# Substitutions in a nanobody against LptE

The target was the LPS assembly lipoprotein LptE from an unclassified Paracoccus.

Target sequence: MGPEDAAVYDLDYRISAGVVAQAITPDEVTTRYSLNGTADFALTGPGGAMITQGRVSSFTSYSTTGTTISTLAAEGDARERLALMLADQVVTRLLAAASGLPD

Starting nanobody, numbered sequentially along the chain: EVQLVESGGGLVQPGGSLRLSCAASGFTFRDYTMAWFRQAPGKEREFVAESLNVNFTLYGASVVGRFTMSRDDSKNTVYLQMNSLRAEDTAVYYCAAAHYPALGGDVDYWGQGTLVTVSS

Backbone model:
């Protein structure tokens, strides 16, 4: 067995999200934000061969409340939901690509 | 003895690009959200981007699609690649580190800032 038998596949990914205020008039105080996210991914195989790459997108939103702590929790929850939605899409794309892999 | 040292600022024409760097020391990098903020003359400081980890970056609406933040945990360094620069991007850009997400939260450490001037 060669020293490199254990390193077969490598997944690179990056999640990017933009925060967009959804203004609520007439007070012009923002009480809701939208998170618009994308995940870029690339799967490489043995010898650095590109197996698949792509970009998926999704969005979620959260409300700002009357406290800083609850707003931070809502923001954290929204980021987590967005990441899970994007991860599900990436996994679907990877499974489709893997069904076509040789060997 | 926390230090955040920004570099890479300068003068650039509209439509141009710059890459900012921030070297961090004196804390456990993986425990911190790293962020970029900016402050234009006469304006309040504005959130630009935050990196929760190497795989998740959040952007302000004014820069999403044009700026790319990345972090290298092995070098304790964050970067901000700024493309398609506009005059309104002129500001002092600050590197920041926080235990909580920097958007809407308290920043624990600030750098001294690096000036970016976009001149038409």

All structures and outcomes were computed, and none was measured in an experiment.

## 1. L58Q

The first candidate carried L58Q in the binder's CDR2, where leucine had rested against the target's strand residues A17 and V19. Per the model, binding moved downward relative to the starting design, which remained the running best. The candidate could not be placed reliably on the target. A polar amide was probably a poor partner for these two nonpolar side chains.

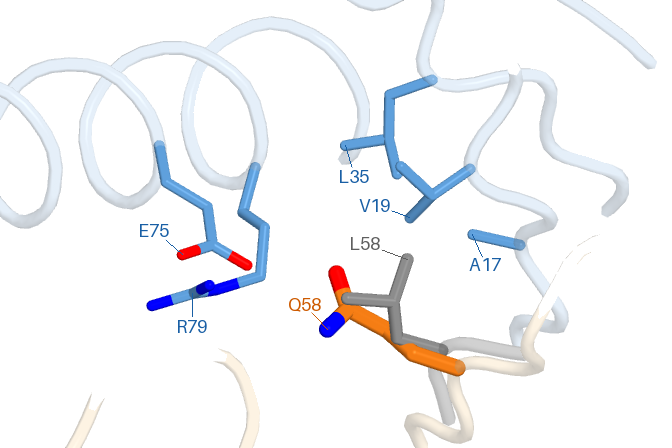
L58Q, with the old side chain in gray, the new one in orange, and target residues A17, V19, L35, E75 and R79 in blue. Only one of the repeated predictions is pictured each time, with dashes for its possible hydrogen bonds; the text follows the consensus of the predictions, so the two can differ.

## 2. F56W and L103E

F56W enlarged a CDR2 ring that lay against the target's I15, R79 and A83, while L103E replaced a CDR3 leucine touching the target's V19. The predicted verdict on the pair was reduced binding. No dependable pose emerged. Tryptophan may have been too bulky, or glutamate unwelcome beside valine, but the two effects could not be separated.

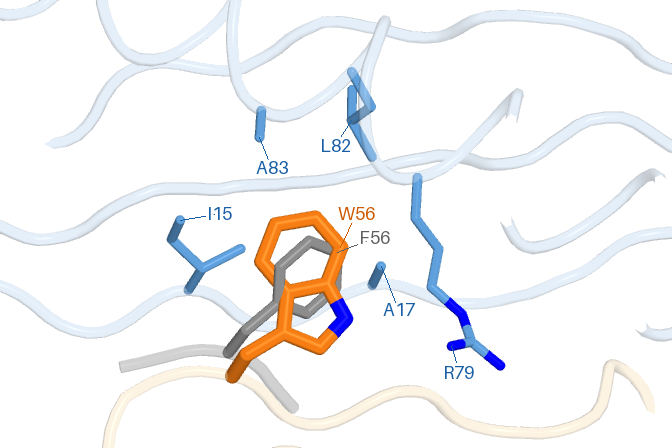
F56W among target residues I15, A17, R79, L82 and A83.

## 3. L58M and L103E

L58M and L103E replaced two binder leucines that met the target's V19, with L58 also touching the target's A17. Against the target, they made for a worse predicted binder. The model did not settle on an arrangement. Both candidates containing L103E had now lost ground, which cast suspicion on a charge at this greasy spot, although it was never tested alone.

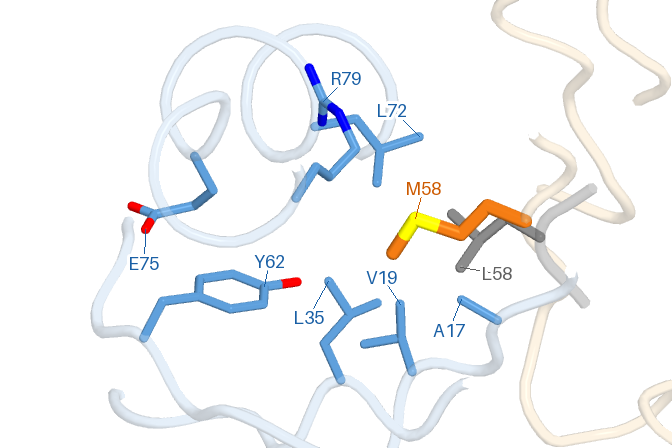
L58M with target residues including A17, V19 and L35.

## 4. E50Q and Y59N

E50Q neutralized a CDR2 glutamate near the target's similarly charged E75. Y59N replaced a tyrosine whose ring touched the target's S16 and whose backbone hydrogen-bonded to that of the target's A17 and V19. Modelled binding fell below that of the running best. The new contacts were uncertain. Losing the ring may have outweighed any relief from charge repulsion.

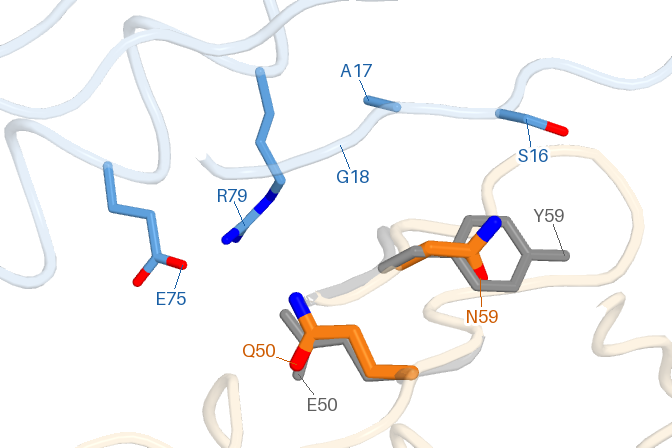
Y59N and E50Q laid onto the earlier design's pose, with target residues S16, A17, G18, E75 and R79.

## 5. F56N and G105A

F56N removed the ring that met the target's I15, R79 and A83, and G105A added a methyl group to a CDR3 glycine that grazed the target's L72. The computed verdict was reduced binding. This candidate had no trustworthy placement. Asparagine offers much less nonpolar surface than phenylalanine, and alanine restricts a loop more than glycine, so either could have been responsible.

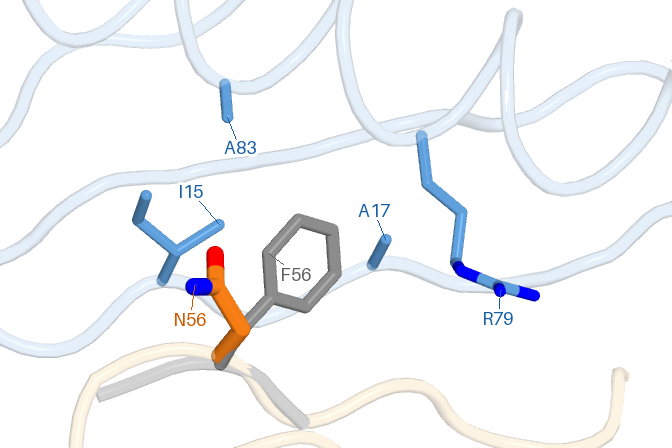
F56N laid onto the earlier design's pose, with target residues I15, A17, R79 and A83.

## 6. T57N

T57N changed a CDR2 residue that paired with the target's I15 and A17 through backbone hydrogen bonds, as neighboring strands do in a sheet. It made for a worse binder in the prediction. The complex was too uncertain to read contacts from. Threonine favors an extended backbone, and asparagine may have supported that shape less well.

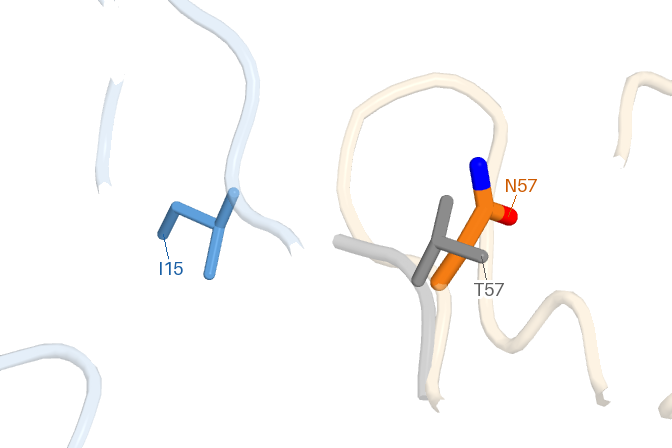
T57N beside target residue I15.

## 7. L52F and P101L

L52F in CDR2 and P101L in CDR3 replaced two residues that leaned on R79 in a target helix. Per the model, binding moved upward, and the candidate became the running best with both substitutions. The binder's F52 still met the target's R79, while L101 lay against the target's L72 and E75. An aromatic face can suit arginine's flat, charged group, and leucine offered nonpolar contact along the helix, but neither could be credited alone.

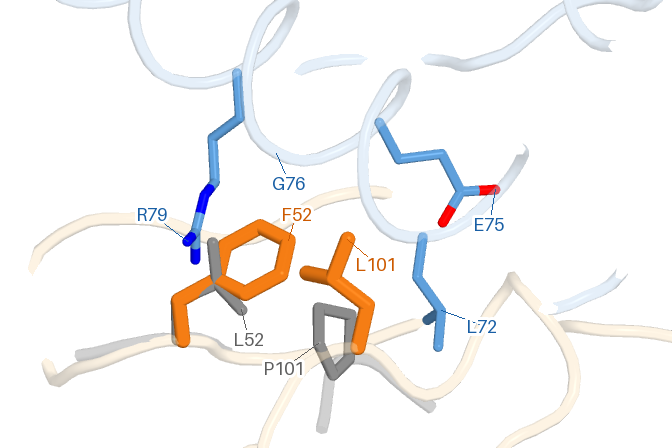
P101L and L52F with target residues L72, E75, G76 and R79.

## 8. L58F

L58F replaced a leucine that, in the new running best, touched the target's A17, G18 and L35. The predicted verdict was greatly reduced binding. No credible pose was found. Phenylalanine preserved the nonpolar character, so this result and the earlier glutamine together suggested that the site was selective for size and shape as well as polarity.

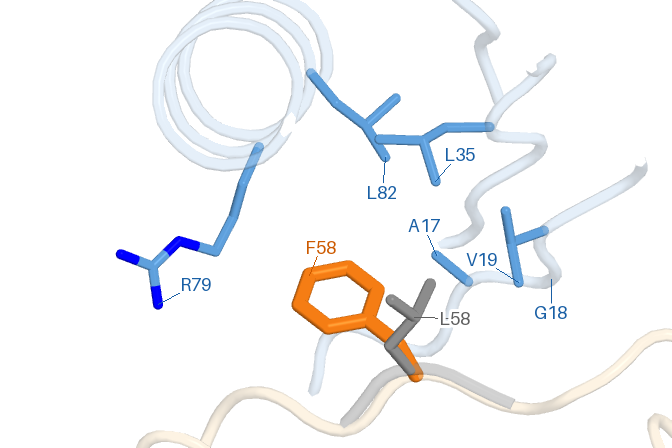
L58F laid onto the earlier design's pose, with target residues including A17, G18, V19 and L35.

## 9. F52N

F52N exchanged the recently acquired ring on the target's R79 for a small amide. Against the target, this made for a worse modelled binder, and F52 stayed. The candidate's position was unresolved. Although asparagine can hydrogen-bond to arginine, the result suggested that a broad packing surface was more useful here.

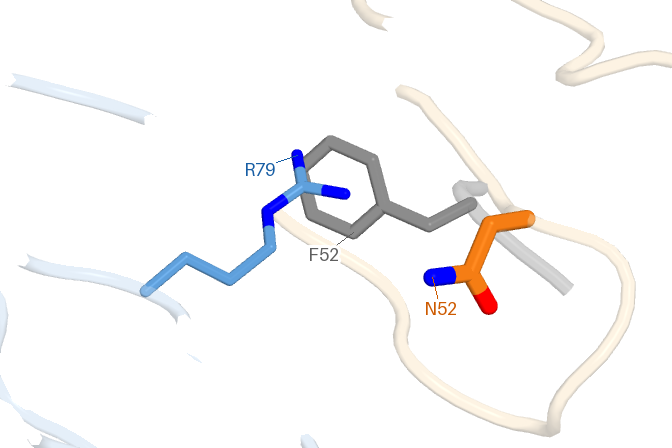
F52N beside target residue R79.

## 10. D106G

D106G removed a CDR3 side chain that rested on the target's L72. Computed binding moved downward relative to the running best. Glycine kept no consistent contact, and the losses spread: the binder's N55 lost a hydrogen bond to the target's Y13, and its L101 and L103 came away from the target's E75 and V19, respectively. Aspartate may have helped hold the loop in a shape that seated the whole nanobody.

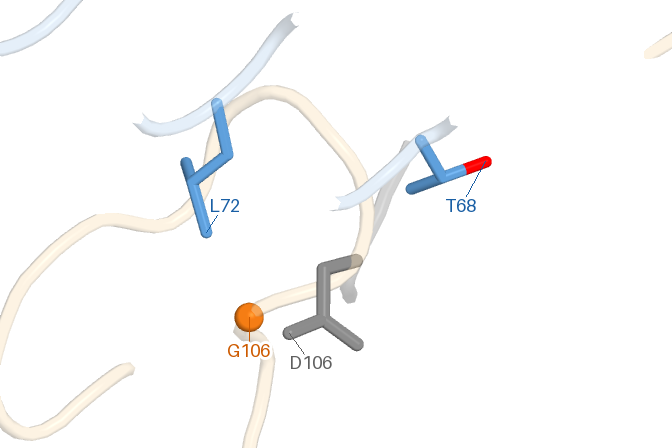
D106G with target residues T68 and L72.

## 11. G104H

G104H added a side chain to a CDR3 glycine whose backbone hydrogen-bonded to the target's E75. The model's verdict was improved binding, and H104 joined F52 and L101 in the running best. The histidine nestled against the target's Y33, Y62, T71 and E75 and formed a hydrogen bond with Y62. Its ring probably filled unused space between strand and helix, where aromatic and polar neighbors suited a side chain with both properties.

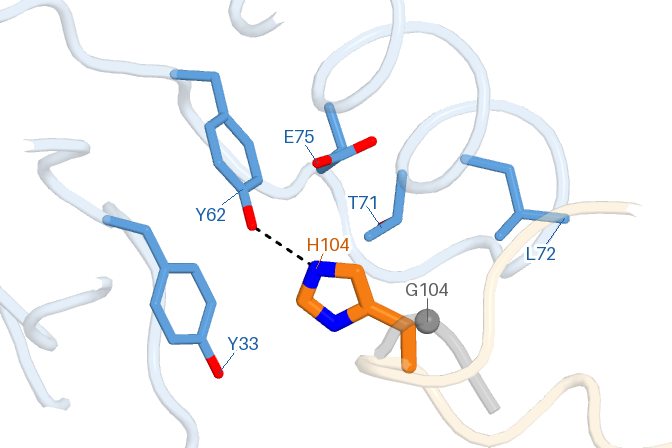
G104H among target residues Y33, Y62, T71, L72 and E75.

## 12. Y59A and L101F

Y59A trimmed the tyrosine that touched the target's S16 and paired through its backbone with the target's A17 and V19. L101F enlarged the leucine on the target's L72 and E75. Together they made for a far worse predicted binder. Without a reliable pose, lost support for CDR2 and crowding against the helix were both plausible causes.

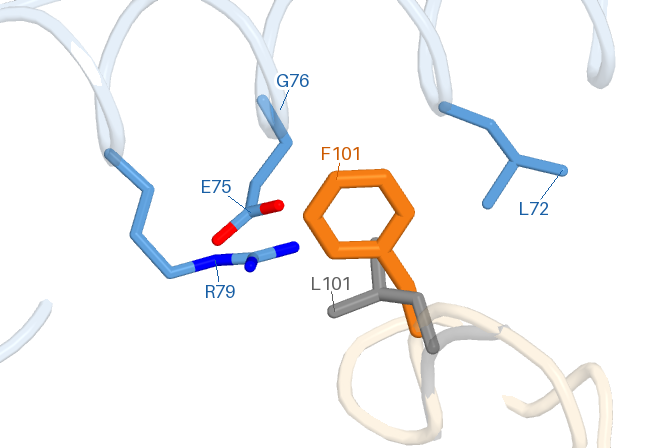
L101F laid onto the earlier design's pose, with target residues L72, E75, G76 and R79.

## 13. F52Y and L101P

F52Y added a hydroxyl to the ring on the target's R79, and L101P restored proline where leucine had met the target's L72 and E75. Per the model, binding rose, and both substitutions were carried forward. The binder's Y52 stayed on the target's R79 and gained a hydrogen bond to its E75. P101 only brushed the target's L72, E75 and R79, and the binder's F47 lost contact with the target's V19.

The new hydrogen bond, a stiffer loop, or both may have outweighed the lost packing. Leucine at binder position 101 was thus dispensable here, despite having arrived in a favorable pair.

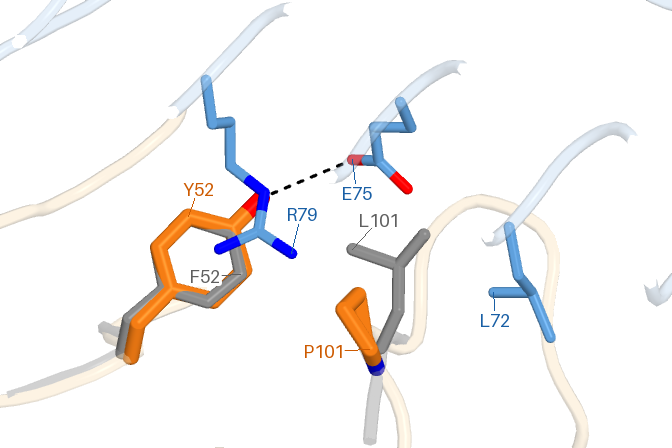
L101P and F52Y with target residues L72, E75 and R79.

## 14. L58I and H104K

L58I shifted the branch point of the side chain on the target's A17 and V19, while H104K replaced the ring among the target's Y33, Y62, T71 and E75. The computed verdict was sharply reduced binding. I58 met the target's L35 and R79 instead, K104 only skimmed the target's T68, and the binder's L103 left the target's V19. Flexible lysine apparently could not reproduce the histidine's fit, even with a glutamate available as a partner, though isoleucine may also have contributed.

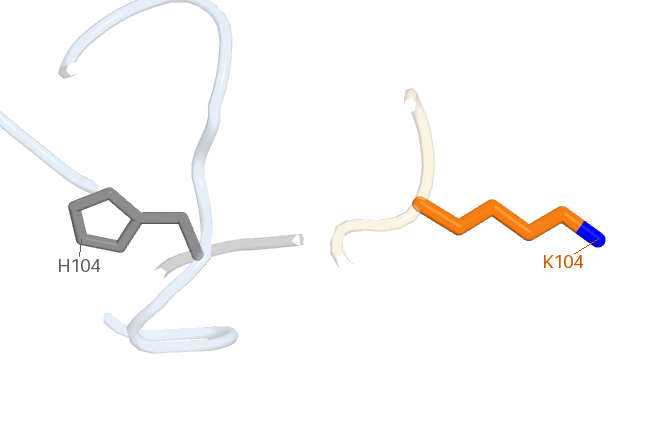
H104K with the old binder laid onto the new pose and no target residue near enough to be drawn.

## 15. E50K and T57L

E50K reversed the charge near the target's E75, and T57L changed the residue whose backbone paired with the target's I15 and A17. The pair made for a much worse binder in the model. No convincing complex formed, so there was no evidence of a new salt bridge. Leucine may have disturbed the strand pairing, or E50 may have had a role that its contacts did not reveal.

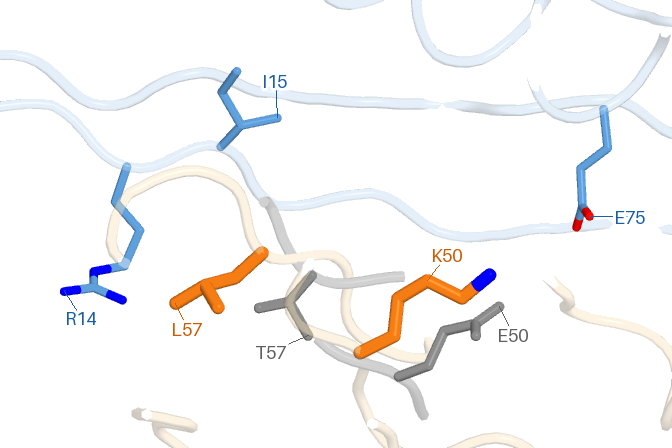
T57L and E50K with target residues R14, I15 and E75.

## 16. T57I and Y59H

T57I and Y59H altered two residues whose backbones bonded to the target strand, the first at I15 and A17 and the second at A17 and V19. Predicted binding dropped far below that of the running best. Those hydrogen bonds all survived, although the binder's framework residue V64 lost contact with the target's G18. The contacts did not explain so large a decline.

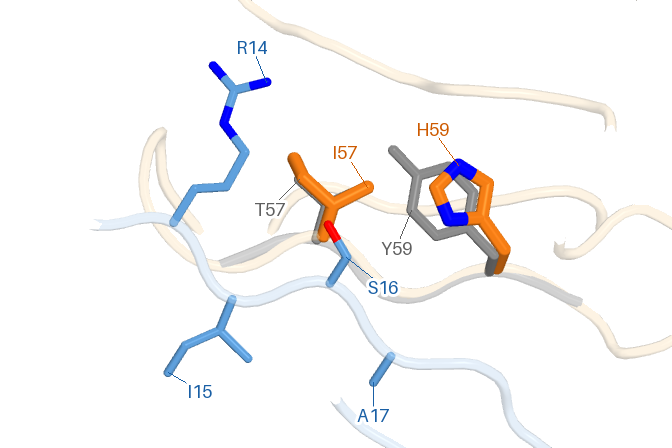
Y59H and T57I along target residues R14, I15, S16 and A17.

## 17. H104P

H104P replaced the histidine that touched the target's Y33, T71 and E75 and hydrogen-bonded to its Y62. The model's verdict was greatly reduced binding. The candidate could not be positioned with any certainty. Proline lacks histidine's reach and hydrogen-bonding groups, and it may also have bent the loop unfavorably.

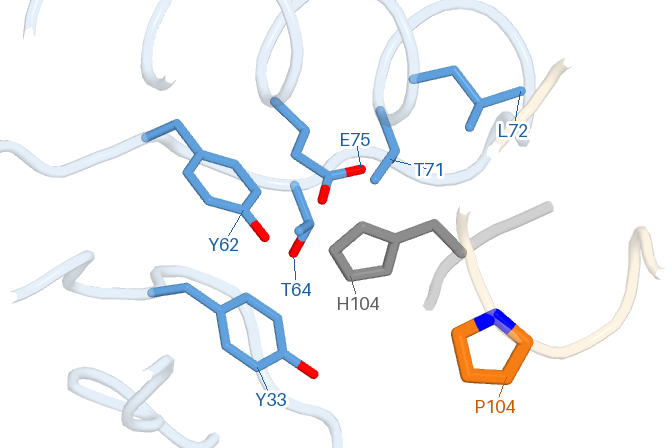
H104P laid onto the earlier design's pose, with target residues including Y33, Y62, T71 and E75.

## What the predictions favored

The best design overall was candidate 13, with a confidently modelled interface and far better predicted binding than the start. It differed from the starting nanobody by L52Y and G104H, since position 101 had returned to proline.

Final sequence: EVQLVESGGGLVQPGGSLRLSCAASGFTFRDYTMAWFRQAPGKEREFVAESYNVNFTLYGASVVGRFTMSRDDSKNTVYLQMNSLRAEDTAVYYCAAAHYPALHGDVDYWGQGTLVTVSS

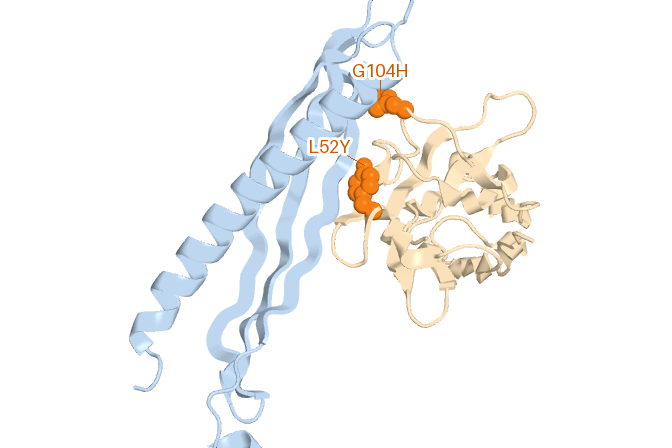
The whole final complex, with the target in pale blue, the binder in pale orange, and side chains that differ from the start as orange spheres.

Along the target strand from I15 to V19, the predictions favored backbone pairing through the binder's N55, T57, Y59 and A61. Nonpolar side chains accompanied it: F56 on the target's I15 and R79, L58 on its A17 and V19, and L103 on its V19. Single substitutions supported keeping threonine at 57 and leucine at 58, whereas the case for F56, Y59 and L103 rested on paired changes.

Toward the target helix, the predictions favored rings that could both pack and hydrogen-bond. Tyrosine at binder position 52 engaged the target's R79 and E75, and histidine at 104 fitted among the target's Y33, Y62, T71 and E75.

The changes to avoid in the binder were a polar or aromatic residue at 58, asparagine at 52 or 57, proline and probably lysine at 104, and glycine at 106. Neutralizing or reversing the binder's E50 brought no predicted gain in the pairs tried, despite its apparent charge conflict. Overall, the model preferred leaving the strand-pairing segment intact and adding polar aromatic side chains beside the helix.